# Side-chain swaps in a minibinder against an N-acetyltransferase domain-containing protein

The binder covered one face of a helix on its target, an N-acetyltransferase domain-containing protein, along with a neighbouring strand, an acidic loop and a proline-bearing turn. The starting design, 70 residues long, met this surface mainly through three strands. All structures were predicted and all binding outcomes inferred from them; nothing was measured.

Target sequence: MNKPIIRPFTLEDSDAVVTIWKACGLVVSWNDPHKDIARKMEVNPDLFLVAEVDEHIVGTVIGGYEGHRGWINYLAVLPTFQKQSIGQALMQTVEEKLLAMGCPKINLQVRSSNTAVIQFYGHIGYHIDEVVSLGKRLIPDG

Starting binder: HKMTKEELIEEIEKEIKKKGLEVEYFPKKNALYVPIKNEKGQNDILIVDKSDKATPEKLEEALEKLRSLQ

Folding the sequences together gives this model.
């Protein structure tokens, strides 16, 4: 099998990416993934990565850097492809890009019930921070 | 007798219909994306490449996967 190619997202990938996000349970009814893509393409779009196997998109990750911390969103790999270290390759690539930007630390959020994803991040060197996460919506979704 | 790529694609599409599975066709890639529930209960997508680059071996794997679904 060909090794996965990790590369920046292009707009041609949009439909496949949204389909993957829906399948992976990353799209909720009040969140429009196309708007998330449009917003991300205006801010460090080189941090929006896709994984490609045999010319098909099988995984994603979105990195962000706000000047103090890096952030990870939308890490997704189709289950059929998860045992091929694609998630690790996506994370390694986005971490290298964030480091090159001068990012000193990466944060992310995982539902506390998602033990498998927590174990994955632990395996690649992430640690649970002893904090609470607080959010406030500024724009109503409807 | 080994099935041709065309015969395998026909059987795949027949199996998708038989099981009432949703499918999304991506014309530029000439591929079917078929949302499925795998044997572990995880949401997954079966990718069925219909392009010239598709191999009979991968199409046979896809057909076997579809036939194994409940």
């Amino acid at each position: 099998m060909n090794k996965p190619i990790i590369r920046p997202f292009t707009l041609e990938d949009s439909d496949a990416v949204v389909t993957i996000w829906k399948a992976c349970g990353l799209v909720v009814s009040w969140n429009d993934p196309h708007k998330d893509i449009a917003r991300k393409m205006e801010v460090n779009p080189d941090l929006f990565l896709v994984a490609e196997v045999d010319e098909h998109i099988v995984g994603t990750v979105i990195g962000g850097y706000e000047g103090h911390r890096g952030w990870i969103n939308y890490l997704a790999v189709l289950p059929t492809f998860q045992k091929q270290s694609i998630g690790q390759a996506l994370m390694q690539t986005v971490e290298e890009k964030l480091l090159a930007m001068g990012c000193p630390k990466i944060n992310l959020q995982v539902r506390s019930s998602n033990t498998a994803v927590i174990q994955f991040y632990g395996h690649i060197g992430y640690h649970i921070d002893e904090v609470v996460s607080l959010g406030k919506r500024l724009i109503p979704d409807g | 007798h080994k099935m041709t790529k065309e015969e395998l694609i026909e059987e795949i599409e027949k199996e998708i219909k038989k099981k009432g599975l949703e499918v999304e066709y991506f014309p530029k890639k000439n591929a079917l994306y078929v949302p499925i529930k795998n044997e572990k209960g995880q949401n997954d997508i079966l990718i069925v490449d219909k392009s010239d680059k598709a191999t009979p071996e991968k199409l046979e794997e896809a057909l076997e996967k579809l036939r194994s679904l409940q």

Each candidate was built from and compared with the reference, the best design up to that point.

## Glutamate 10 to lysine, glutamate 22 to tyrosine, glutamate 24 to glycine, proline 35 to asparagine

Of these binder residues, only Glu24 had a steady contact, a hydrogen bond to target Thr19. The modelled interaction became much stronger, and this candidate became the reference.

The pose shifted. Tyr22 lay against target Val18, Thr19 and Lys22, the Gly24 backbone hydrogen-bonded to Thr19, and Asn35 bonded to that threonine's backbone. Lys10 made no steady contact. Added aromatic packing and a closer approach may have helped, but no swap was isolated.

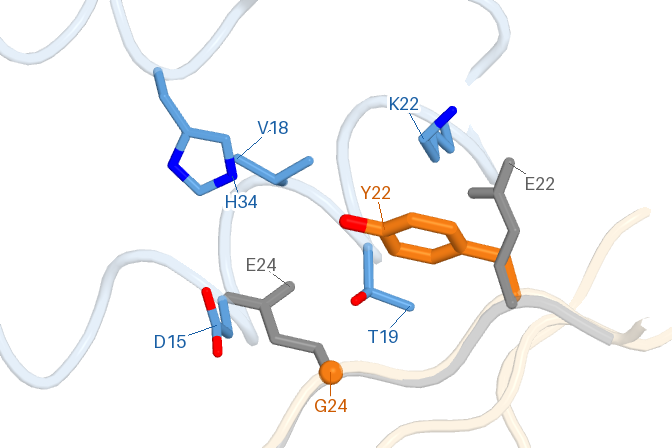
Glutamate 22 to tyrosine and glutamate 24 to glycine near target Val18, Thr19 and Lys22, with old side chains gray (overlaid on the new pose), new ones orange and target residues blue. Each close-up shows one of several predicted models, with close polar atoms joined by dashes; the text follows the consensus of the predictions, so the two can differ.

## Phenylalanine 26 to valine

The binder's Phe26 rested against target Asp13, Ala16 and Ile57. Valine was predicted to impair binding severely. No reliable pose emerged, perhaps because valine was too short to bridge the target's helix and strand.

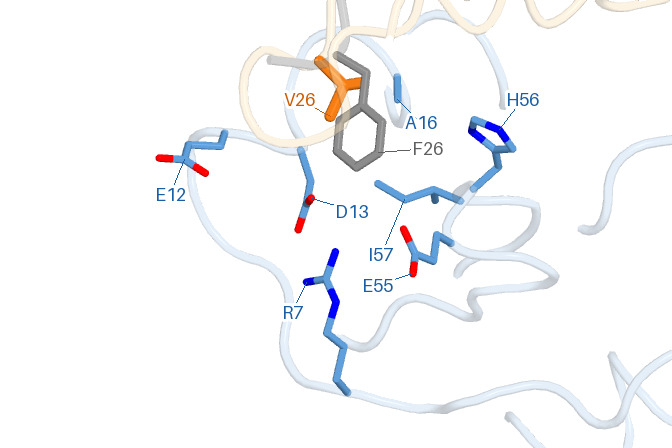
Phenylalanine 26 to valine, beside target Asp13, Ala16 and Ile57.

## Tyrosine 22 to lysine, phenylalanine 26 to aspartate, alanine 31 to valine, isoleucine 47 to phenylalanine

Both aromatic rings had touched the target helix, while Ile47 met target His56 and Ala31 grazed it. Predicted binding fell sharply, leaving the binder's placement uncertain. Losing two rings was a plausible cause, although the swaps could not be separated.

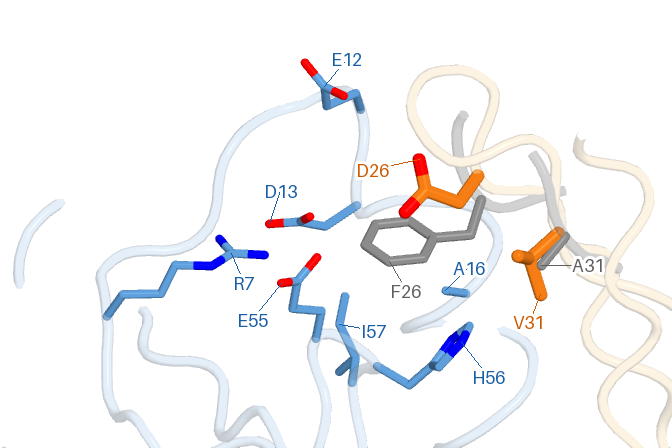
Phenylalanine 26 to aspartate and alanine 31 to valine, overlaid on the reference pose near target Ala16 and His56.

## Tyrosine 33 to phenylalanine

The binder's Tyr33 contacted target Ala16, Thr19, Ile20, His56 and Ile57, hydrogen-bonding to His56 and the Ile57 backbone. The swap greatly weakened the modelled interaction, and no dependable complex formed. Only the hydroxyl had been removed, suggesting that its bonds anchored the binder.

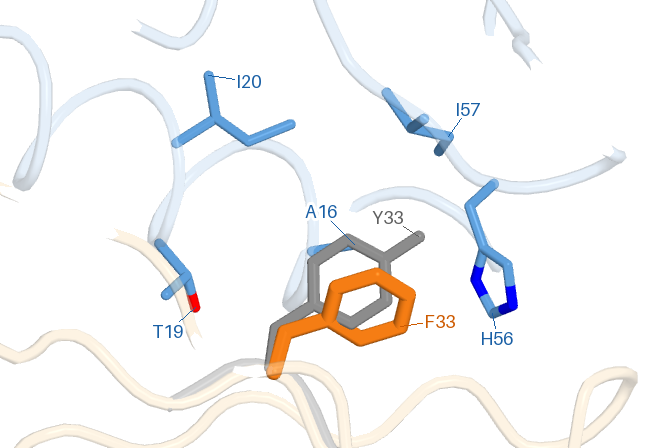
Tyrosine 33 to phenylalanine, overlaid on the reference pose near target His56 and Ile57.

## Phenylalanine 26 to tryptophan

This swap enlarged the ring lying on target Asp13, Ala16 and Ile57. It was predicted to impair binding. Trp26 hydrogen-bonded to Asp13 and also reached Glu55 and His56, but binder Lys29 and Tyr33 lost contacts with His56, including the tyrosine's hydrogen bond. The indole probably crowded its neighbours.

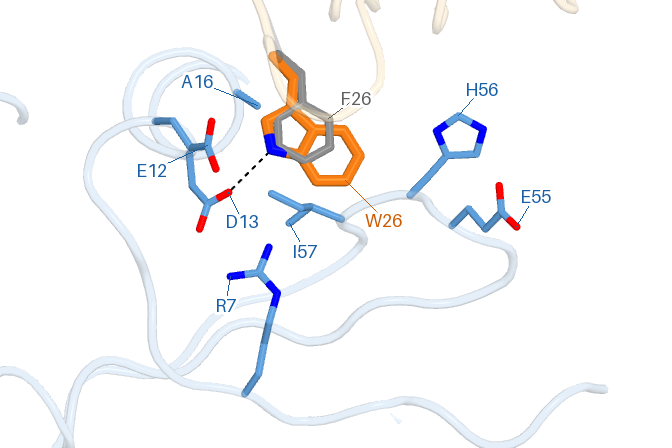
Phenylalanine 26 to tryptophan, beside target Asp13, Glu55 and His56.

## Isoleucine 45 to leucine

The binder's Ile45 sat against target Thr19, Ala23 and Leu78. With leucine, the modelled interaction was far weaker and the pose unresolved. Moving the branch point away from the backbone may have suited neither the strand nor this patch.

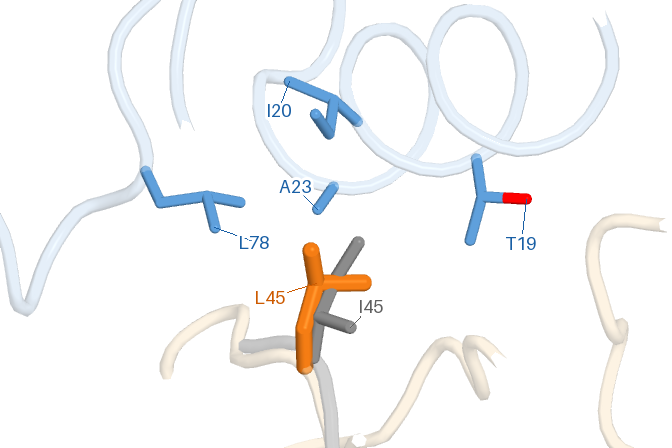
Isoleucine 45 to leucine, overlaid on the reference pose near target Thr19, Ala23 and Leu78.

## Isoleucine 45 to valine

The same side chain, touching target Thr19, Ala23 and Leu78, was shortened by one carbon. Predicted binding improved, making this candidate the reference.

Val45 kept Thr19 and Leu78, while binder Asn35 and Asp44 gained packing against target Thr19 and Pro79, respectively. Hydrogen bonds from binder Gly24 and Asn43 disappeared, as did Tyr33's packing against target His56. Unlike leucine, valine retained the beta branch that favors strands, and its smaller size may have let neighbours settle closer.

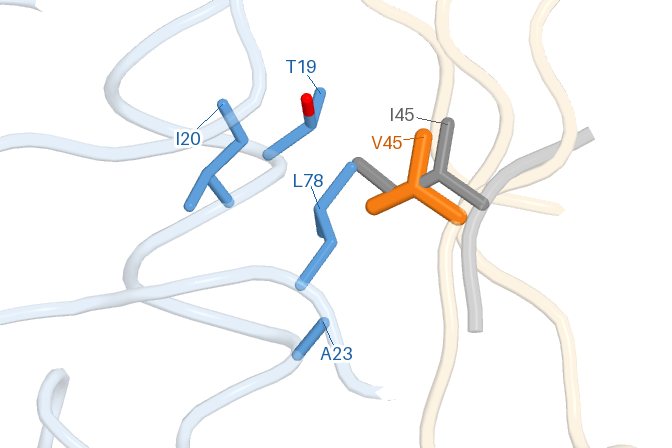
Isoleucine 45 to valine, beside target Thr19, Ala23 and Leu78.

## Alanine 31 to proline

The binder's Ala31 only brushed target His56. Proline weakened the modelled interaction drastically, with no credible pose. Lacking a backbone amide hydrogen, it probably distorted the strand carrying Tyr33.

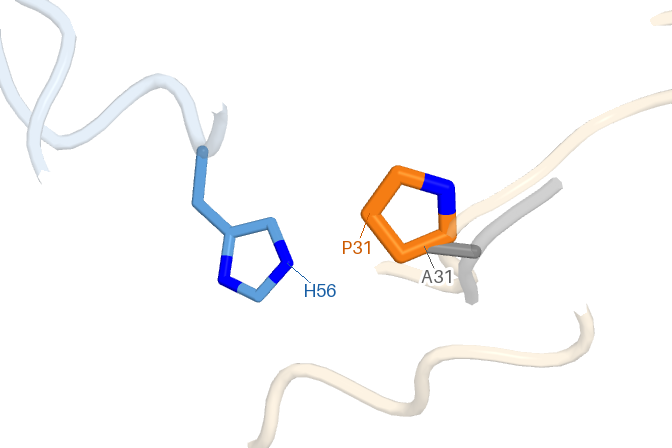
Alanine 31 to proline, beside target His56.

## Tyrosine 22 to isoleucine, tyrosine 25 to histidine, alanine 31 to lysine, tyrosine 33 to phenylalanine

Binder Tyr22 and Tyr33 lay on the target helix, whereas Tyr25 and Ala31 made marginal contacts. A large loss of binding was predicted, and the binder could not be placed reliably. Removing the Tyr33 hydroxyl, already damaging alone, may have been enough.

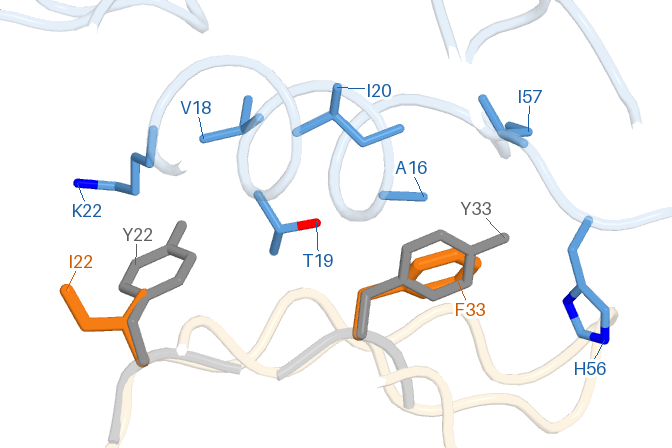
Tyrosine 33 to phenylalanine and tyrosine 22 to isoleucine, overlaid on the reference pose near target Thr19, Lys22 and His56.

## Glycine 24 to serine

The binder's Gly24 lightly touched target Asp15 and Thr19. The modelled interaction became much weaker. Ser24 still grazed Thr19, but binder Tyr22 lost its packing on the helix, despite new contacts elsewhere, including a salt bridge from Lys28 to target Glu12. Even a small side chain apparently disturbed the fit here.

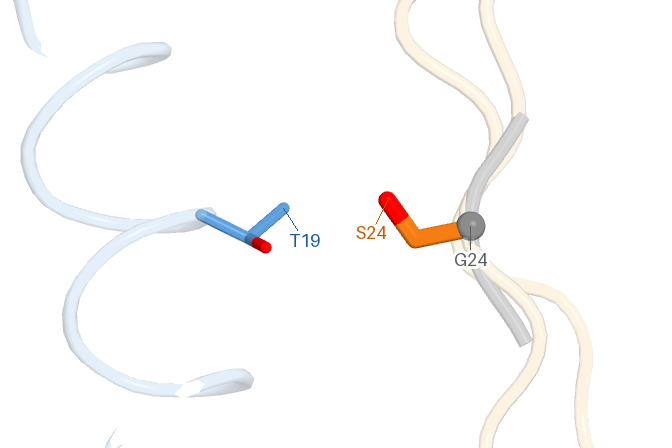
Glycine 24 to serine beside target Thr19, with the old binder overlaid on the new pose.

## Tyrosine 25 to alanine

The binder's Tyr25 skimmed target Glu12, Asp15 and Ala16. Trimming it was predicted to impair binding. Ala25 stayed near the latter two, but binder Tyr33 lost its hydrogen bond to target His56, suggesting that the ring had supported the interface indirectly.

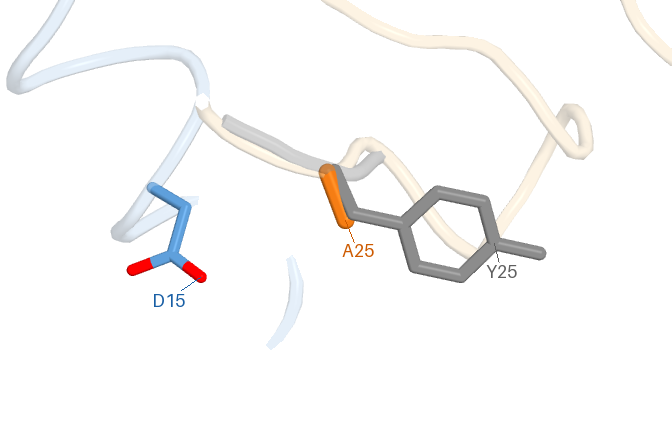
Tyrosine 25 to alanine, beside target Asp15.

## Tyrosine 33 to arginine

In the reference, Tyr33 covered target Ala16 and Thr19 and bonded to His56 and Ile57. Arginine gave a far weaker modelled interaction and no settled pose. Although it can donate hydrogen bonds, its flexible, charged chain probably could not replace a hydroxyl held on a rigid ring.

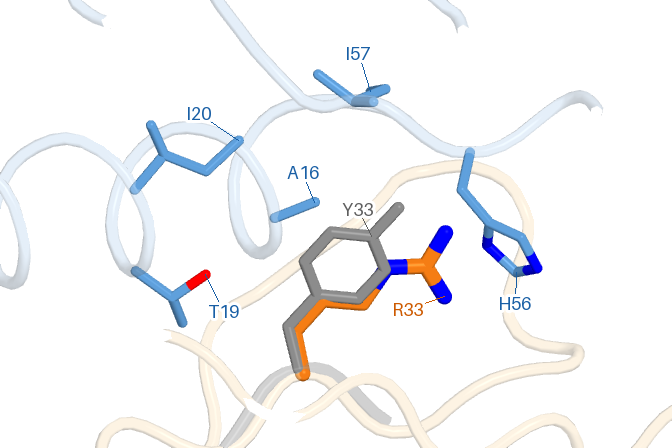
Tyrosine 33 to arginine, overlaid on the reference pose near target Ala16, His56 and Ile57.

## Valine 23 to serine, tyrosine 25 to valine, lysine 29 to histidine, asparagine 43 to isoleucine

Binder Val23 and Tyr25 grazed the target helix, Lys29 formed a salt bridge with target Glu55, and Asn43 touched target Ala23. Predicted binding dropped steeply, with no trustworthy pose. Losing the lysine's charge and the tyrosine's support may both have contributed.

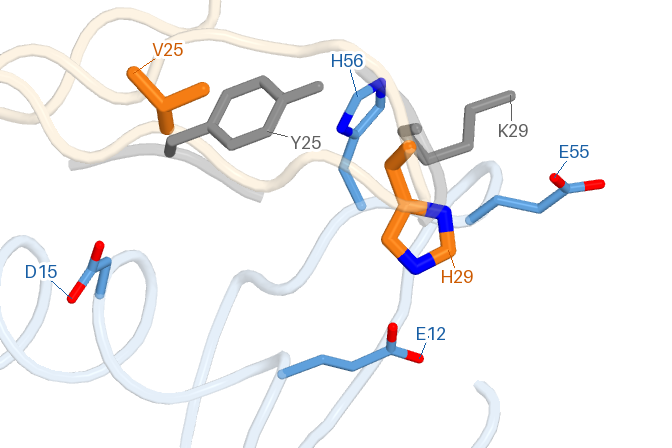
Lysine 29 to histidine and tyrosine 25 to valine, overlaid on the reference pose near target Asp15 and Glu55.

## Aspartate 44 to isoleucine

The binder's Asp44 leaned on target Pro79 and hydrogen-bonded to Thr80. The swap was predicted to impair binding heavily, and the arrangement became uncertain. Isoleucine's side chain cannot hydrogen-bond, which probably loosened this edge.

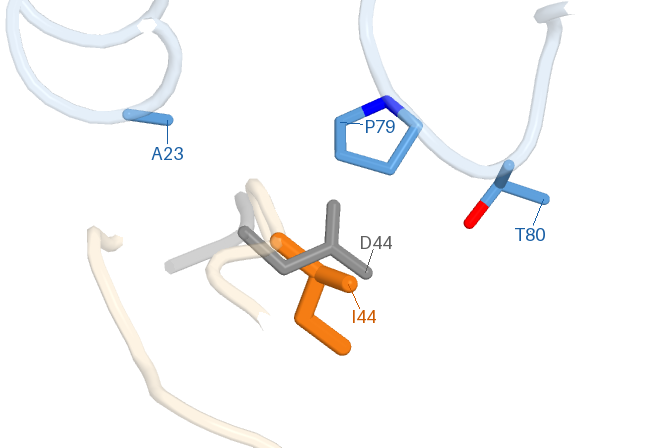
Aspartate 44 to isoleucine, overlaid on the reference pose near target Pro79 and Thr80.

## Lysine 28 to asparagine, alanine 31 to histidine, tyrosine 33 to serine, asparagine 43 to valine

Binder Lys28 paired with target Glu52, Ala31 and Tyr33 met target His56, and Asn43 touched target Ala23. The modelled interaction was much weaker, without a convincing pose. Serine probably could not span Tyr33's contacts, though the other swaps may have contributed.

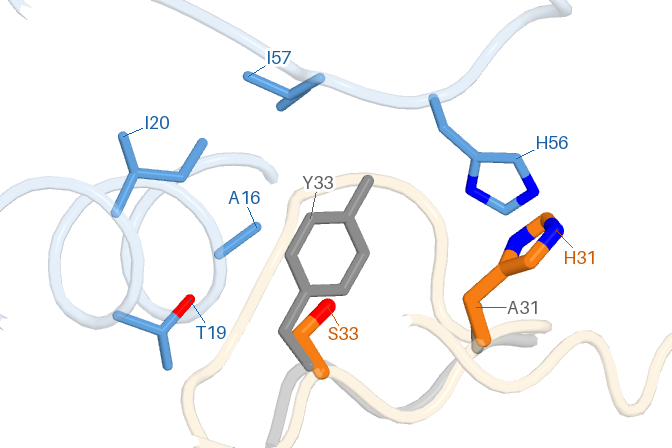
Tyrosine 33 to serine and alanine 31 to histidine, overlaid on the reference pose near target His56 and Ile57.

## Tyrosine 22 to leucine, proline 27 to alanine, tyrosine 33 to phenylalanine, aspartate 49 to tyrosine

Both tyrosines lay on the target helix, Pro27 touched target Glu12, and Asp49 brushed target His56. Together, the swaps greatly impaired predicted binding and left the pose in doubt. The missing Tyr33 hydroxyl was again a likely factor.

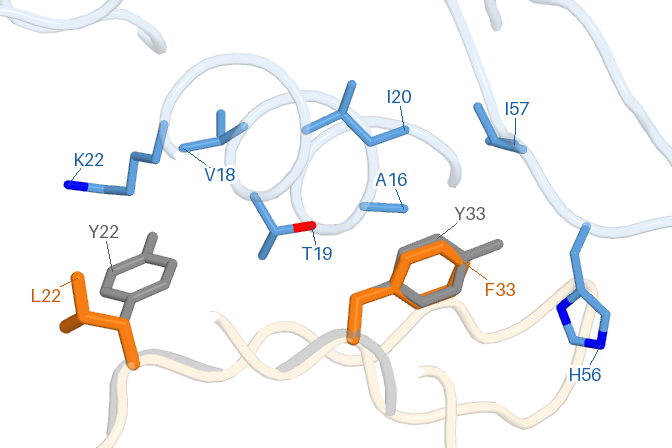
Tyrosine 33 to phenylalanine and tyrosine 22 to leucine, overlaid on the reference pose near target Val18, Thr19 and His56.

## Tyrosine 25 to phenylalanine, lysine 28 to phenylalanine, lysine 29 to glutamate, tyrosine 33 to lysine

The lysines paired with target Glu52 and Glu55, Tyr25 skimmed the helix, and Tyr33 bonded to the target strand. The modelled interaction weakened severely, and no reliable placement was found. Besides losing Tyr33, this candidate removed both salt bridges and may have repelled Glu55.

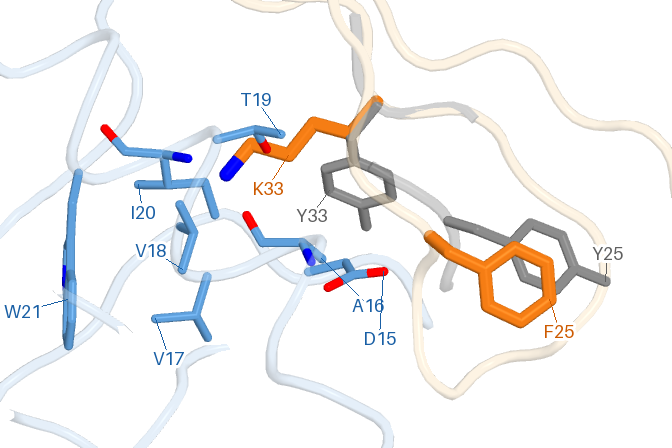
Tyrosine 33 to lysine and tyrosine 25 to phenylalanine, overlaid on the reference pose near target Asp15, Ala16 and Thr19.

## Lysine 29 to glutamine

The binder's Lys29 lay along target Glu55 and His56, forming a salt bridge with the glutamate. Much weaker binding was predicted. Gln29 made only glancing contacts, and binder Tyr33 lost its bond to His56. The charge pair may have steadied this whole corner.

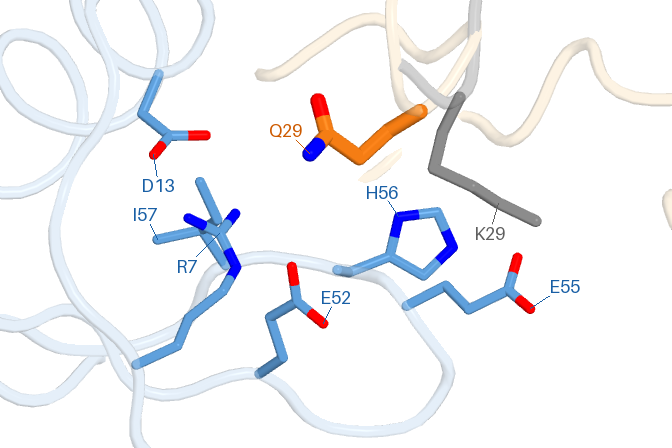
Lysine 29 to glutamine, beside target Glu55 and His56.

## The resulting design and the target's preferences

The best design combined glutamate 10 to lysine, glutamate 22 to tyrosine, glutamate 24 to glycine, proline 35 to asparagine and isoleucine 45 to valine. Its interface was confidently predicted, and its modelled interaction was far stronger than the starting design's.

Final binder: HKMTKEELIKEIEKEIKKKGLYVGYFPKKNALYVNIKNEKGQNDVLIVDKSDKATPEKLEEALEKLRSLQ

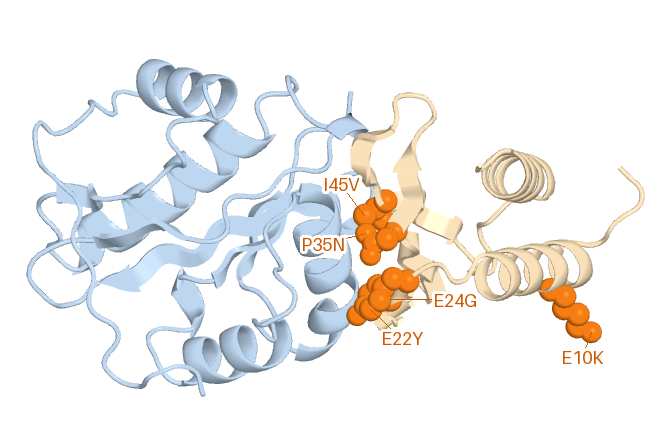
The final complex, with the target pale blue, the binder pale orange and side chains differing from the start as orange spheres.

The predictions favored an aromatic centre on the binder: Tyr33, bonding through its hydroxyl to target His56 and the Ile57 backbone, and Phe26, large enough to bridge helix and strand without crowding. Around it, they favored glycine at 24, a small beta-branched residue at 45, a positive charge at 29 facing target Glu55, and a hydrogen-bond acceptor at 44 facing target Thr80. Binder Tyr22 and Asn35 added contacts around target Thr19, although neither was tested alone.

The models argued against replacing Tyr33, resizing Phe26, neutralizing Lys29, making position 44 hydrophobic or placing leucine at 45. Sparse contact did not make a position free to change, since serine at 24, alanine at 25 and proline at 31 each impaired predicted binding.